An arginine in a short loop between two strands is the landmark of this site, with several light-chain side chains of the starting antibody Fv gathered around it. The target is a RelE/ParE family toxin from a type II toxin-antitoxin system of Pseudomonadota.

Target: MPRVDLTHDADDDLEKIFDHLARFDAKNAAAKVREIHRELSVLAQSPMIGRPLSGDIRELLIGKRPHGYTARYRYTRGGIVLILSIRSQRQG

Starting Fv: VH: QVQLQQSGAELVKPGASVKLSCKASGYAFNYHRMHWVKQRPGQGLEWIGEILPLLDAANYNQIFEGKATLTVDKSSTTAYLQLSSLTSEDSAVYYCARTDVEEGHLDYWGQGTSVTVSS VL: DIVMTQSPSSLTVTAGEKVTMTCKSSQSLLNKDTGVNLLTWYQQIPGQPPKLLIYWASERHSGVPDRFTGSGSGTDFTLTISSVQAEDLAVYYCQNILSLPLTFGVGTKLELK

Backbone model:
């Protein structure tokens, strides 16, 4: 069963998401980050569930627009789910 | 360059505990799993467990549950292996080793720490 | 747990000979999603830590001489040394990387006459 790991960039993305939301509601910010972690954990059992983008990069949708997020990840040849970025669905 | 520098040899009495360290440098410590491997004299390798520093999350080989505790100190980029209730069967060399995040194998190893349990 | 069985337990050969050793896993190590076998070989020279030799069953790690070849798939894997050198005196371990616990084989000891 593959493990789900975050890159430095993805960890930074989560930190930015938390900081942005916490300016308005710290309780909501923490809840949202927990939701993102929970959704990413699905990839441990189903690493190929995300929509293919280009090359070996896949996309997992978290939550509903416009308040959701998009995780881009690779399922590496070595069997690691590597989260590359986490972006708001509202941004271009 | 990646380096894993392990603490010095330990001579300890039965029933005691010992805490071994593995100081990492040259890479982003939080994002690579650290593994610990036991090797008794003249014997093979036994996988003890792994820890992901980012989440402070450890997985253990069940035969080491209750014996081994894996921790990290992110600020000093150091991983620790604590062994409790030492017996002569714990006399071994203990290695730390890092996972390559893309390829999944243990690409860098520490030099090993010898633990001798003697009355 | 995936059991890793290595054979033979030891080999004694003359320098320059071809050596073959095997590693069998109790379950397939093929990651069907990626097509690679998650089997790693390590070399341990006496008095030294293990050193990564072959990953994904057949890929040489950087700096590993061409005389080392990994092959096999599924449950049956082979490490071949085409012309053994004195510096190849070591114990060779295979390891399951597919699933926890990441079990090792007991090793094959290579000795020179």
């Amino acid at each position: 069963m593959p493990r789900v790991d975050l890159t430095h960039d993805a960890d930074d993305d989560l930190e930015k998401i938390f900081d942005h939301l916490a300016r308005f509601d710290a309780k909501n910010a923490a809840a949202k980050v927990r939701e993102i972690h929970r959704e990413l954990s699905v990839l441990a059992q189903s690493p190929m569930i995300g929509r293919p983008l280009s090359g070996d990069i896949r996309e997992l949708l978290i939550g509903k627009r416009p308040h959701g997020y998009t995780a881009r990840y690779r399922y590496t040849r070595g069997g690691i789910v590597l989260i590359l970025s986490i972006r708001s669905q509202r941004q271009g | 360059q990646v380096q894993l520098q392990q603490s010095g040899a330990e001579l300890v009495k039965p029933g005691a505990s010992v805490k071994l360290s593995c100081k990492a440098s040259g890479y982003a410590f939080n994002y690579h799993r650290m593994h610990w491997v036991k090797q008794r004299p003249g014997q093979g390798l036994e996988w003890i467990g792994e820890i992901l520093p980012l989440l402070d999350a450890a997985n253990y080989n069940q035969i080491f549950e209750g014996k081994a505790t894996l921790t990290v100190d992110k600020s000093s980029t150091t991983a620790y292996l604590q062994l409790s209730s030492l017996t002569s069967e714990d006399s071994a060399v203990y290695y730390c080793a890092r996972t390559d995040v893309e390829e999944g194998h243990l690409d860098y190893w520490g030099q090993g720490t010898s633990v001798t349990v003697s009355s | 747990d995936i059991v890793m069985t290595q054979s033979p337990s030891s080999l004694t050969v003359t320098a320059g000979e071809k050596v073959t050793m095997t590693c069998k896993s109790s379950q397939s190590l093929l990651n069907k999603d990626t097509g690679v076998n998650l089997l790693t070989w390590y070399q341990q020279i006496p008095g030294q830590p293990p050193k990564l030799l072959i990953y994904w069953a057949s890929e040489r790690h950087s700096g590993v001489p061409d005389r080392f070849t990994g092959s096999g798939s599924g449950t049956d894997f082979t490490l071949t040394i085409s012309s053994v050198q004195a510096e190849d005196l070591a114990v060779y371990y295979c390891q399951n990387i597919l699933s926890l616990p990441l079990t090792f084989g007991v090793g094959t000891k290579l000795e020179l006459k």

The structures and binding effects here are model predictions, so experiments might show something different. Numbering is sequential along each chain rather than by an antibody scheme. Binder residues are marked VH or VL, and unmarked residues belong to the target.

At the start, VL covers M48, Y75 and the loop residues R77 and G78. VH meets the N-terminal stretch from R3 to D11, and its CDR-H3 reaches R74.

## Design 1

VL V36R/L38F changes two CDR-L1 residues that rest against R77 and G78, respectively. The pair is predicted to impair binding relative to the starting Fv, which remains the reference, meaning the best design so far. No reliable pose emerges. Positive charge beside R77 or a ring crowding G78 could be responsible.

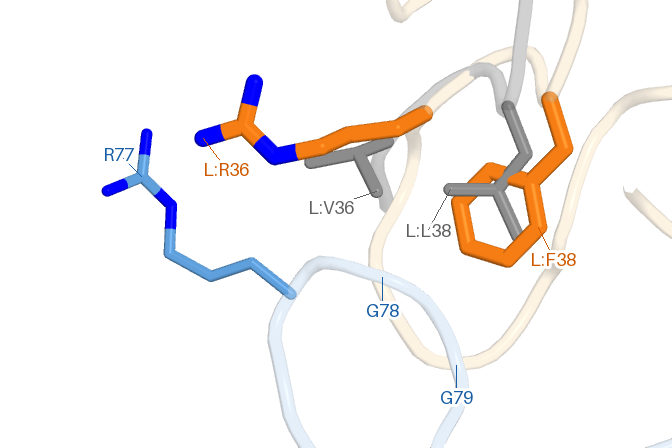
VL V36R/L38F near R77, G78 and G79, with old side chains gray, new ones orange and target residues blue. These views use one predicted model apiece and draw its polar contacts as dashes; only those that persist from model to model count as bonds in the text.

## Design 2

VH E50Y replaces the CDR-H2 glutamate that forms a salt bridge with R3. This is predicted to impair binding, and the Fv's placement becomes uncertain. Tyrosine cannot balance an arginine's charge, so the missing ion pair is a likely cause.

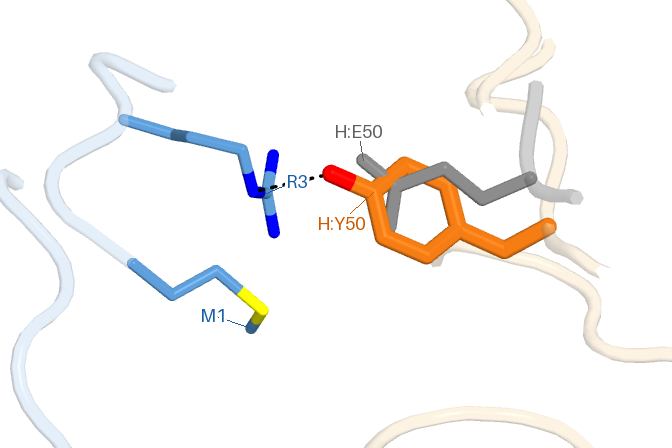
VH E50Y beside M1 and R3.

## Design 3

VH Y31W/L52F and VL N31Y enlarge three side chains. VH Y31 lies against T7, H8 and D11 and hydrogen-bonds to D11, VH L52 grazes D5, and VL N31 both packs against and hydrogen-bonds to Y75. Predicted binding is severely impaired. Without a dependable pose, crowding and lost hydrogen bonds are only plausible explanations.

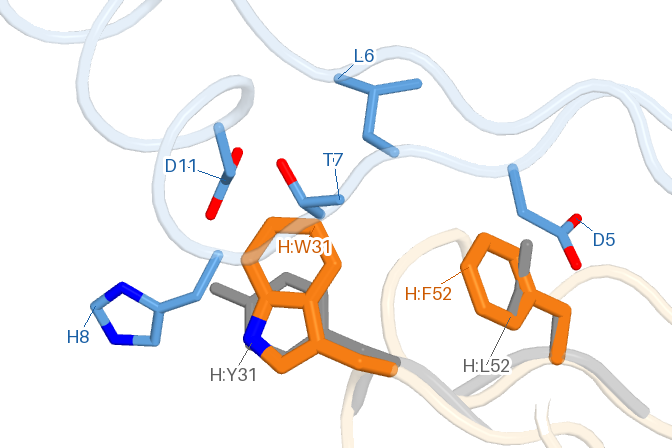
VH Y31W/L52F laid onto the earlier pose, near D5, T7, H8 and D11.

## Design 4

VH V101P alters a CDR-H3 valine that only brushes I80. Alongside it, VL T34I replaces a CDR-L1 threonine that contacts Y75 and R77 and hydrogen-bonds to the R77 backbone. Together they are predicted to improve binding greatly, and this becomes the reference.

VH P101 nestles against I80 and L82 and takes over from VH E102 in making a backbone hydrogen bond to T76, while VH E102 gains contact with L82. VL I34 keeps both packing partners, and VL W56 now bonds to the R77 backbone, though it leaves G78. Proline may stiffen CDR-H3 in a useful shape, and isoleucine may bury more nonpolar surface, but their contributions cannot be separated.

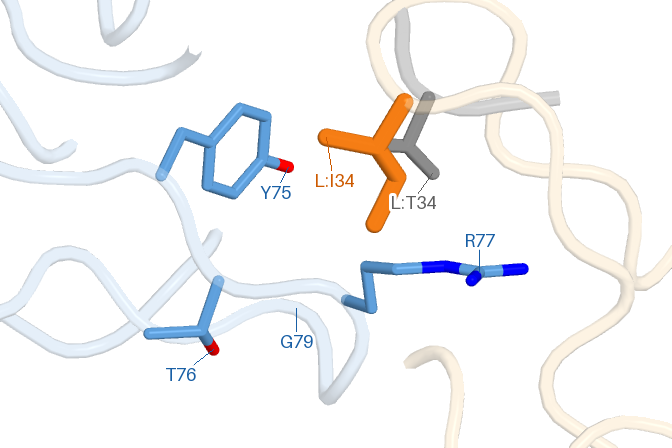
VL T34I with Y75, T76, R77 and G79.

## Design 5

VH Y31L/N59Q comes with VL L38Y. The old residues provide the ring against T7, H8 and D11, a faint touch on R3, and the contact with G78, respectively. The combination is predicted to impair binding badly.

VL Y38 adds hydrogen bonds to the R77 and G79 backbones. However, VH L31 loses D11, and VL N31 and VL D33 stop packing against Y75. The new bonds apparently do not make up for those losses.

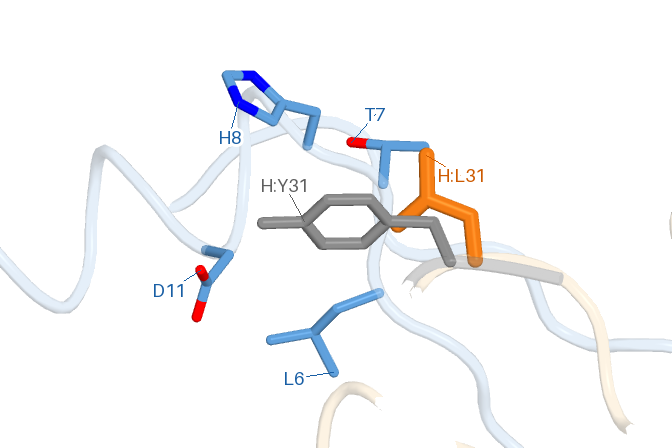
VH Y31L beside L6, T7, H8 and D11.

## Design 6

VH Y31S/P101L with VL N31L changes the tyrosine at D11, the proline on I80 and L82, and the asparagine at Y75. The model predicts sharply impaired binding, in a different pose. VH S31 has no stable partner, VH L101 makes a backbone hydrogen bond to R58, and VL L31 lies on L53 and I57. Altering three separate contact points probably leaves too little to hold the original orientation.

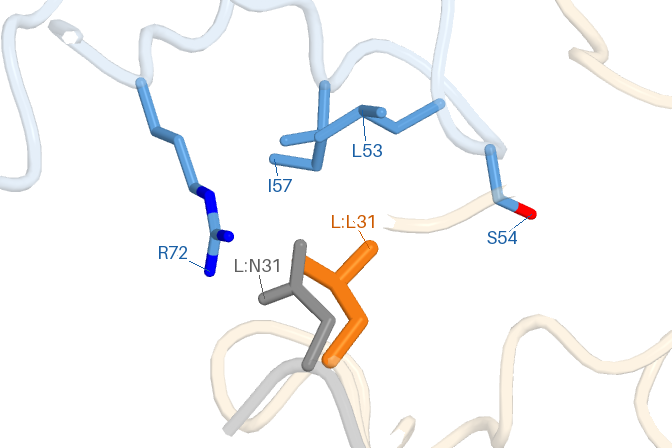
VL N31L near L53, S54, I57 and R72, with the old binder laid onto the new pose.

## Design 7

VH P101N/E103D replaces the same proline and a glutamate that skims G78, while VL I34T restores the starting residue against Y75 and R77. These mutations are predicted to impair binding greatly.

VL T34 recovers its bond to the R77 backbone, but VH N101 makes only glancing contacts, and VH E102 loses both L82 and its backbone bond to G78. This looks much like an undoing of design 4, again with both positions changed together.

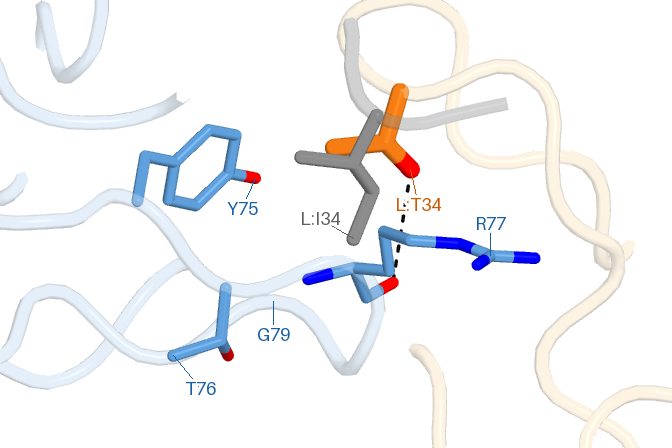
VL I34T with Y75, T76, R77 and G79.

## Design 8

VH N59Q/P101K changes the asparagine near R3 and the proline on I80 and L82, and VL V36W enlarges the valine on R77. Binding is predicted to be heavily impaired.

VH K101 keeps L82 but loses I80 and the T76 bond, while VH Q59 and VL W36 find no new partners. VL also loses some contacts with Y75, R77 and R3. A flexible, charged lysine may suit the nonpolar patch poorly, though the tryptophan could also be disruptive.

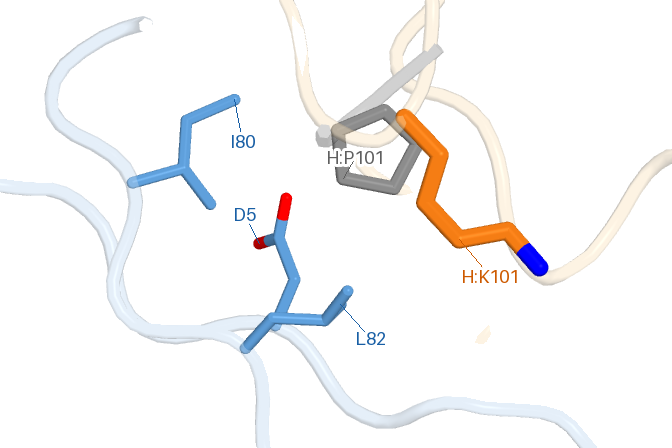
VH P101K near D5, I80 and L82.

## Design 9

VH L52G removes a side chain at the edge of D5. VL D33V/L38I puts beta-branched residues where aspartate meets M48 and Y75 and leucine meets G78. This set is predicted to impair binding severely and gives no trustworthy pose, so contacts cannot identify the cause.

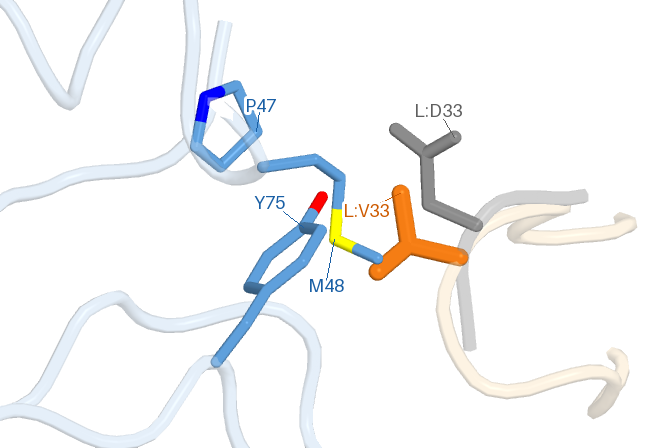
VL D33V laid onto the earlier pose, beside P47, M48 and Y75.

## Design 10

VH R33F/E50Y swaps two charges for aromatic rings. VH R33 pairs with D5 while lying close to the like-charged R3, and VH E50 pairs with R3. Predicted binding is greatly impaired, with no well-defined complex. Any relief of repulsion between the arginines is probably outweighed by giving up both salt bridges.

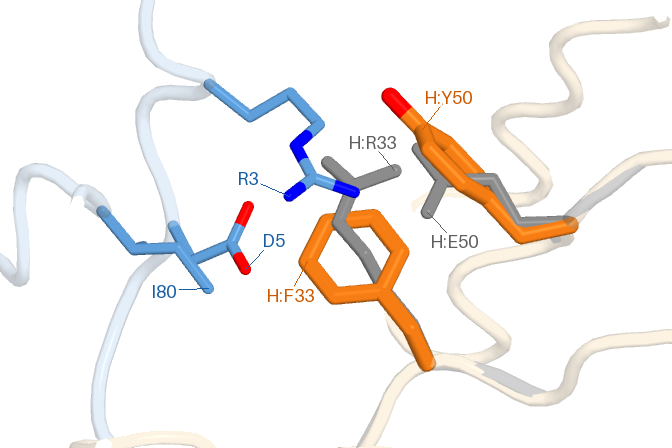
VH R33F/E50Y laid onto the earlier pose, near R3, D5 and I80.

## Design 11

VH Y31L now appears alone, replacing the CDR-H1 ring that covers T7 and H8 and bonds to D11. By itself it is predicted to impair binding strongly. The pose is uncertain, but leucine has neither the flat face nor the hydroxyl of tyrosine, and either could matter. This mutation may be enough to account for design 5.

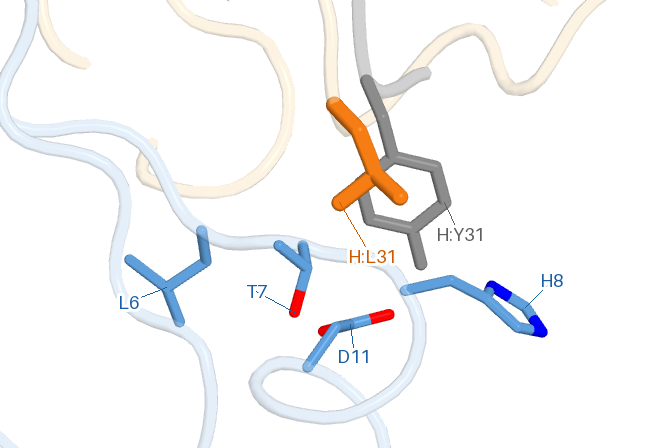
VH Y31L with L6, T7, H8 and D11.

## Design 12

VH N30K changes a CDR-H1 asparagine that has no lasting contact with the target. It is predicted to improve binding and is carried into the new reference.

VH K30 forms a salt bridge with D11, while VH L52 settles against D5 and VH N59 against M1. The likely advantage is that lysine reaches a nearby acid without sacrificing an existing contact.

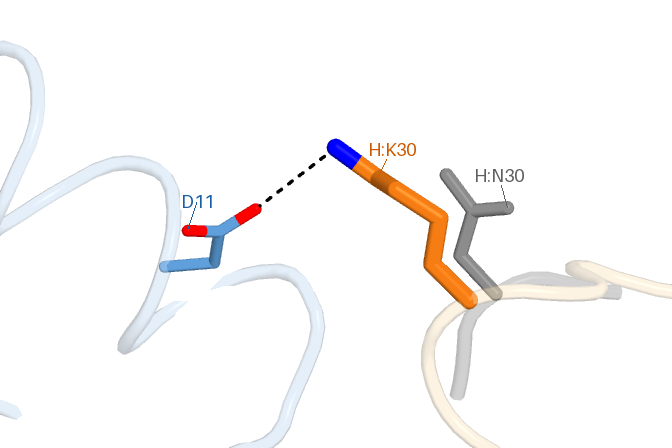
VH N30K beside D11.

## Design 13

VH R33K/E102T is combined with VL N31Q. VH R33 pairs with D5, and VL N31 bonds to Y75. VH E102 pairs with R74, touches L82 and shares a backbone hydrogen bond with G78. The three are predicted to impair binding greatly, and the model cannot place the Fv with confidence. Threonine cannot keep the R74 salt bridge, and even the two conservative swaps alter reach and bonding geometry, so any could contribute.

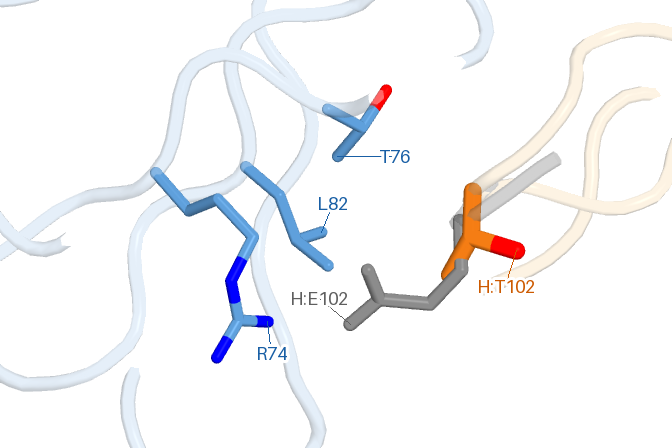
VH E102T laid onto the earlier pose, near R74, T76 and L82.

## Design 14

VH L54V shortens a CDR-H2 residue lying on L6 and D11. VL D33N/G35K neutralizes the aspartate against M48 and Y75 and replaces a glycine with no regular partner. The prediction is improved binding, making this the reference.

VH V54 and VL N33 keep the same partners, VL K35 makes no stable contact, and VH P101 picks up D5. These contacts do not clearly explain the gain. A neutral amide may simply be easier to bury against M48 and Y75.

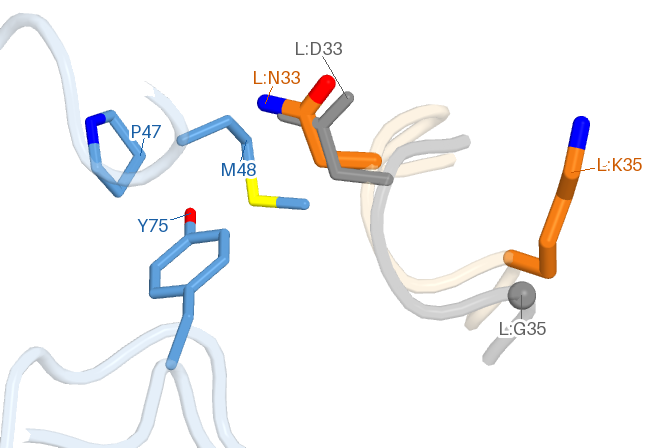
VL D33N/G35K near P47, M48 and Y75.

## Design 15

VL V36T/H61Y changes the valine on R77 and a CDR-L2 histidine with no consistent target contact. Predicted binding is essentially unchanged, so the reference stays.

VL T36 adds a hydrogen bond to R77, and VL Y61 remains unengaged. VH P101 trades D5 for I80, and M1 loses its packing with VH A57 and its backbone bond to VH N59. Gains and losses may cancel.

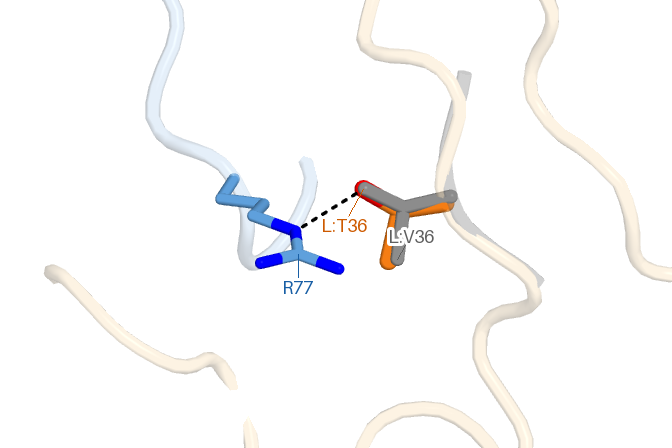
VL V36T beside R77.

## Design 16

VH N59D/E102Y with VL L38I alters the asparagine now holding M1, the glutamate paired with R74, and the leucine on G78. This is predicted to impair binding severely, and no convincing pose results. Losing the R74 salt bridge is a reasonable suspect, as in design 13, but VL L38I also appears in design 9, and neither change is tested alone.

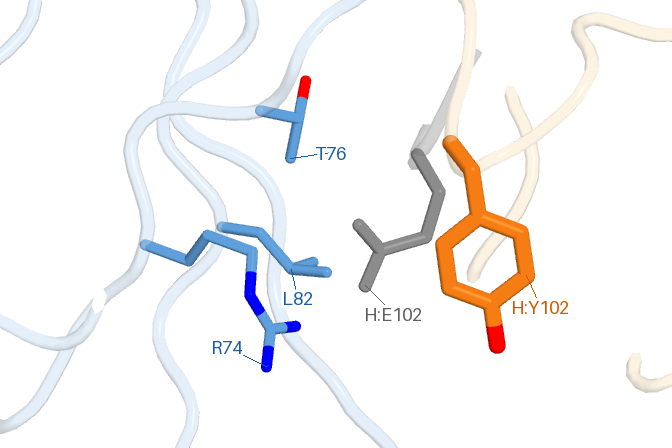
VH E102Y laid onto the earlier pose, near R74, T76 and L82.

## Design 17

VL V36T, on its own, puts a hydroxyl in place of one methyl of the valine against R77. It is predicted to leave binding about the same and is not kept. The new hydrogen bond to R77 appears again, but VL W56 loses its bond to that residue's backbone and the same M1 contacts disappear. An exposed hydrogen bond may also gain little over bonding to water.

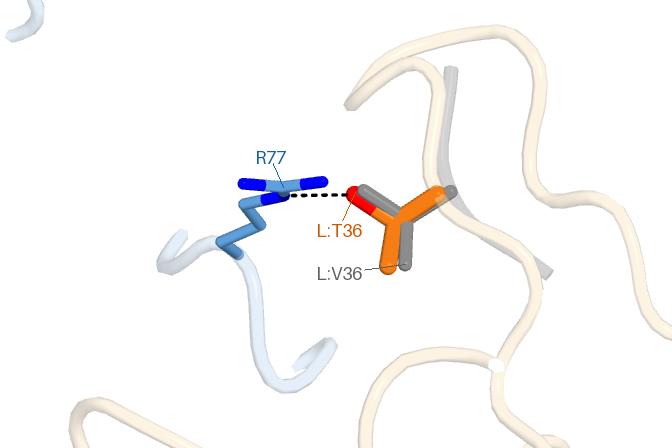
VL V36T and the neighboring R77.

## Design 18

VH V54H/A58I/P101K replaces the valine on L6 and D11, an alanine just reaching M1, and the proline that contacts D5 and L82 and bonds to T76. Binding is predicted to be greatly impaired.

VH H54 hydrogen-bonds to D11 but leaves L6, and VH I58 finds no steady partner. VH K101 retains only the backbone bond to T76, and VH E102 also comes off L82. Poorer CDR-H3 packing is a plausible cause, though the CDR-H2 mutations may share the blame.

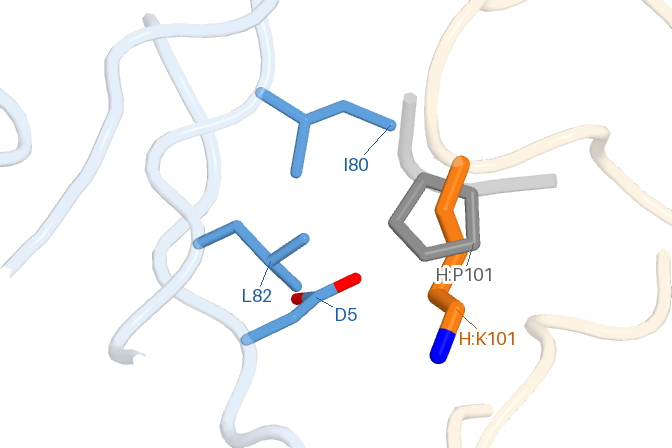
VH P101K with D5, I80 and L82.

## What the predictions favor

The best overall is design 14, carrying VH N30K/L54V/V101P and VL D33N/T34I/G35K. It is predicted to improve binding greatly over the start, and its interface is modelled with confidence.

Final Fv: VH: QVQLQQSGAELVKPGASVKLSCKASGYAFKYHRMHWVKQRPGQGLEWIGEILPVLDAANYNQIFEGKATLTVDKSSTTAYLQLSSLTSEDSAVYYCARTDPEEGHLDYWGQGTSVTVSS VL: DIVMTQSPSSLTVTAGEKVTMTCKSSQSLLNKNIKVNLLTWYQQIPGQPPKLLIYWASERHSGVPDRFTGSGSGTDFTLTISSVQAEDLAVYYCQNILSLPLTFGVGTKLELK

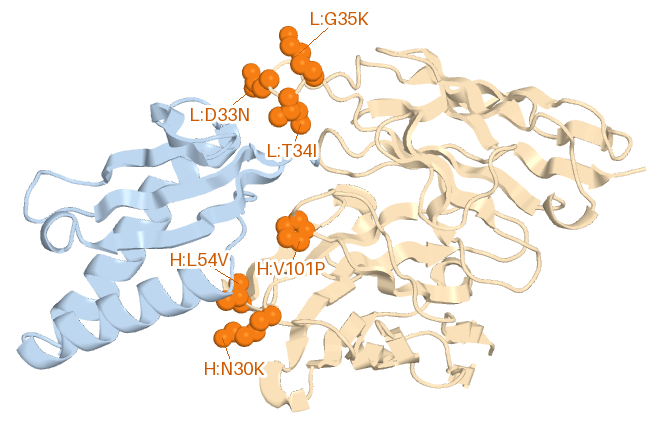
The final complex, with the target pale blue, the binder pale orange and side chains that differ from the start as orange spheres.

The predictions favor a binder that answers this target's charges one by one: glutamates at VH 50 and VH 102 for R3 and R74, arginine at VH 33 for D5, and lysine at VH 30 for D11. They also favor tyrosine at VH 31, covering T7 and H8 while bonding to D11. Single mutations support the choices at VH 30, VH 31 and VH 50, whereas the others rest on contacts and combined mutations.

Around the two strands and their connecting loop, the preference is for compact packing: proline at VH 101 against L82, together with isoleucine at VL 34 against Y75 and R77. The best model also has asparagines at VL 31 and VL 33 beside Y75, leucine at VL 38 on G78, and tryptophan at VL 56 on R77. VL 36 accepts either valine or threonine.

The predictions argue against exchanging salt bridges for aromatic rings, adding bulk beside R77 and G78, or giving up established packing for an extra hydrogen bond. Every design that replaces VH Y31 or VH P101 is predicted to bind far more weakly, although the proline is never changed alone.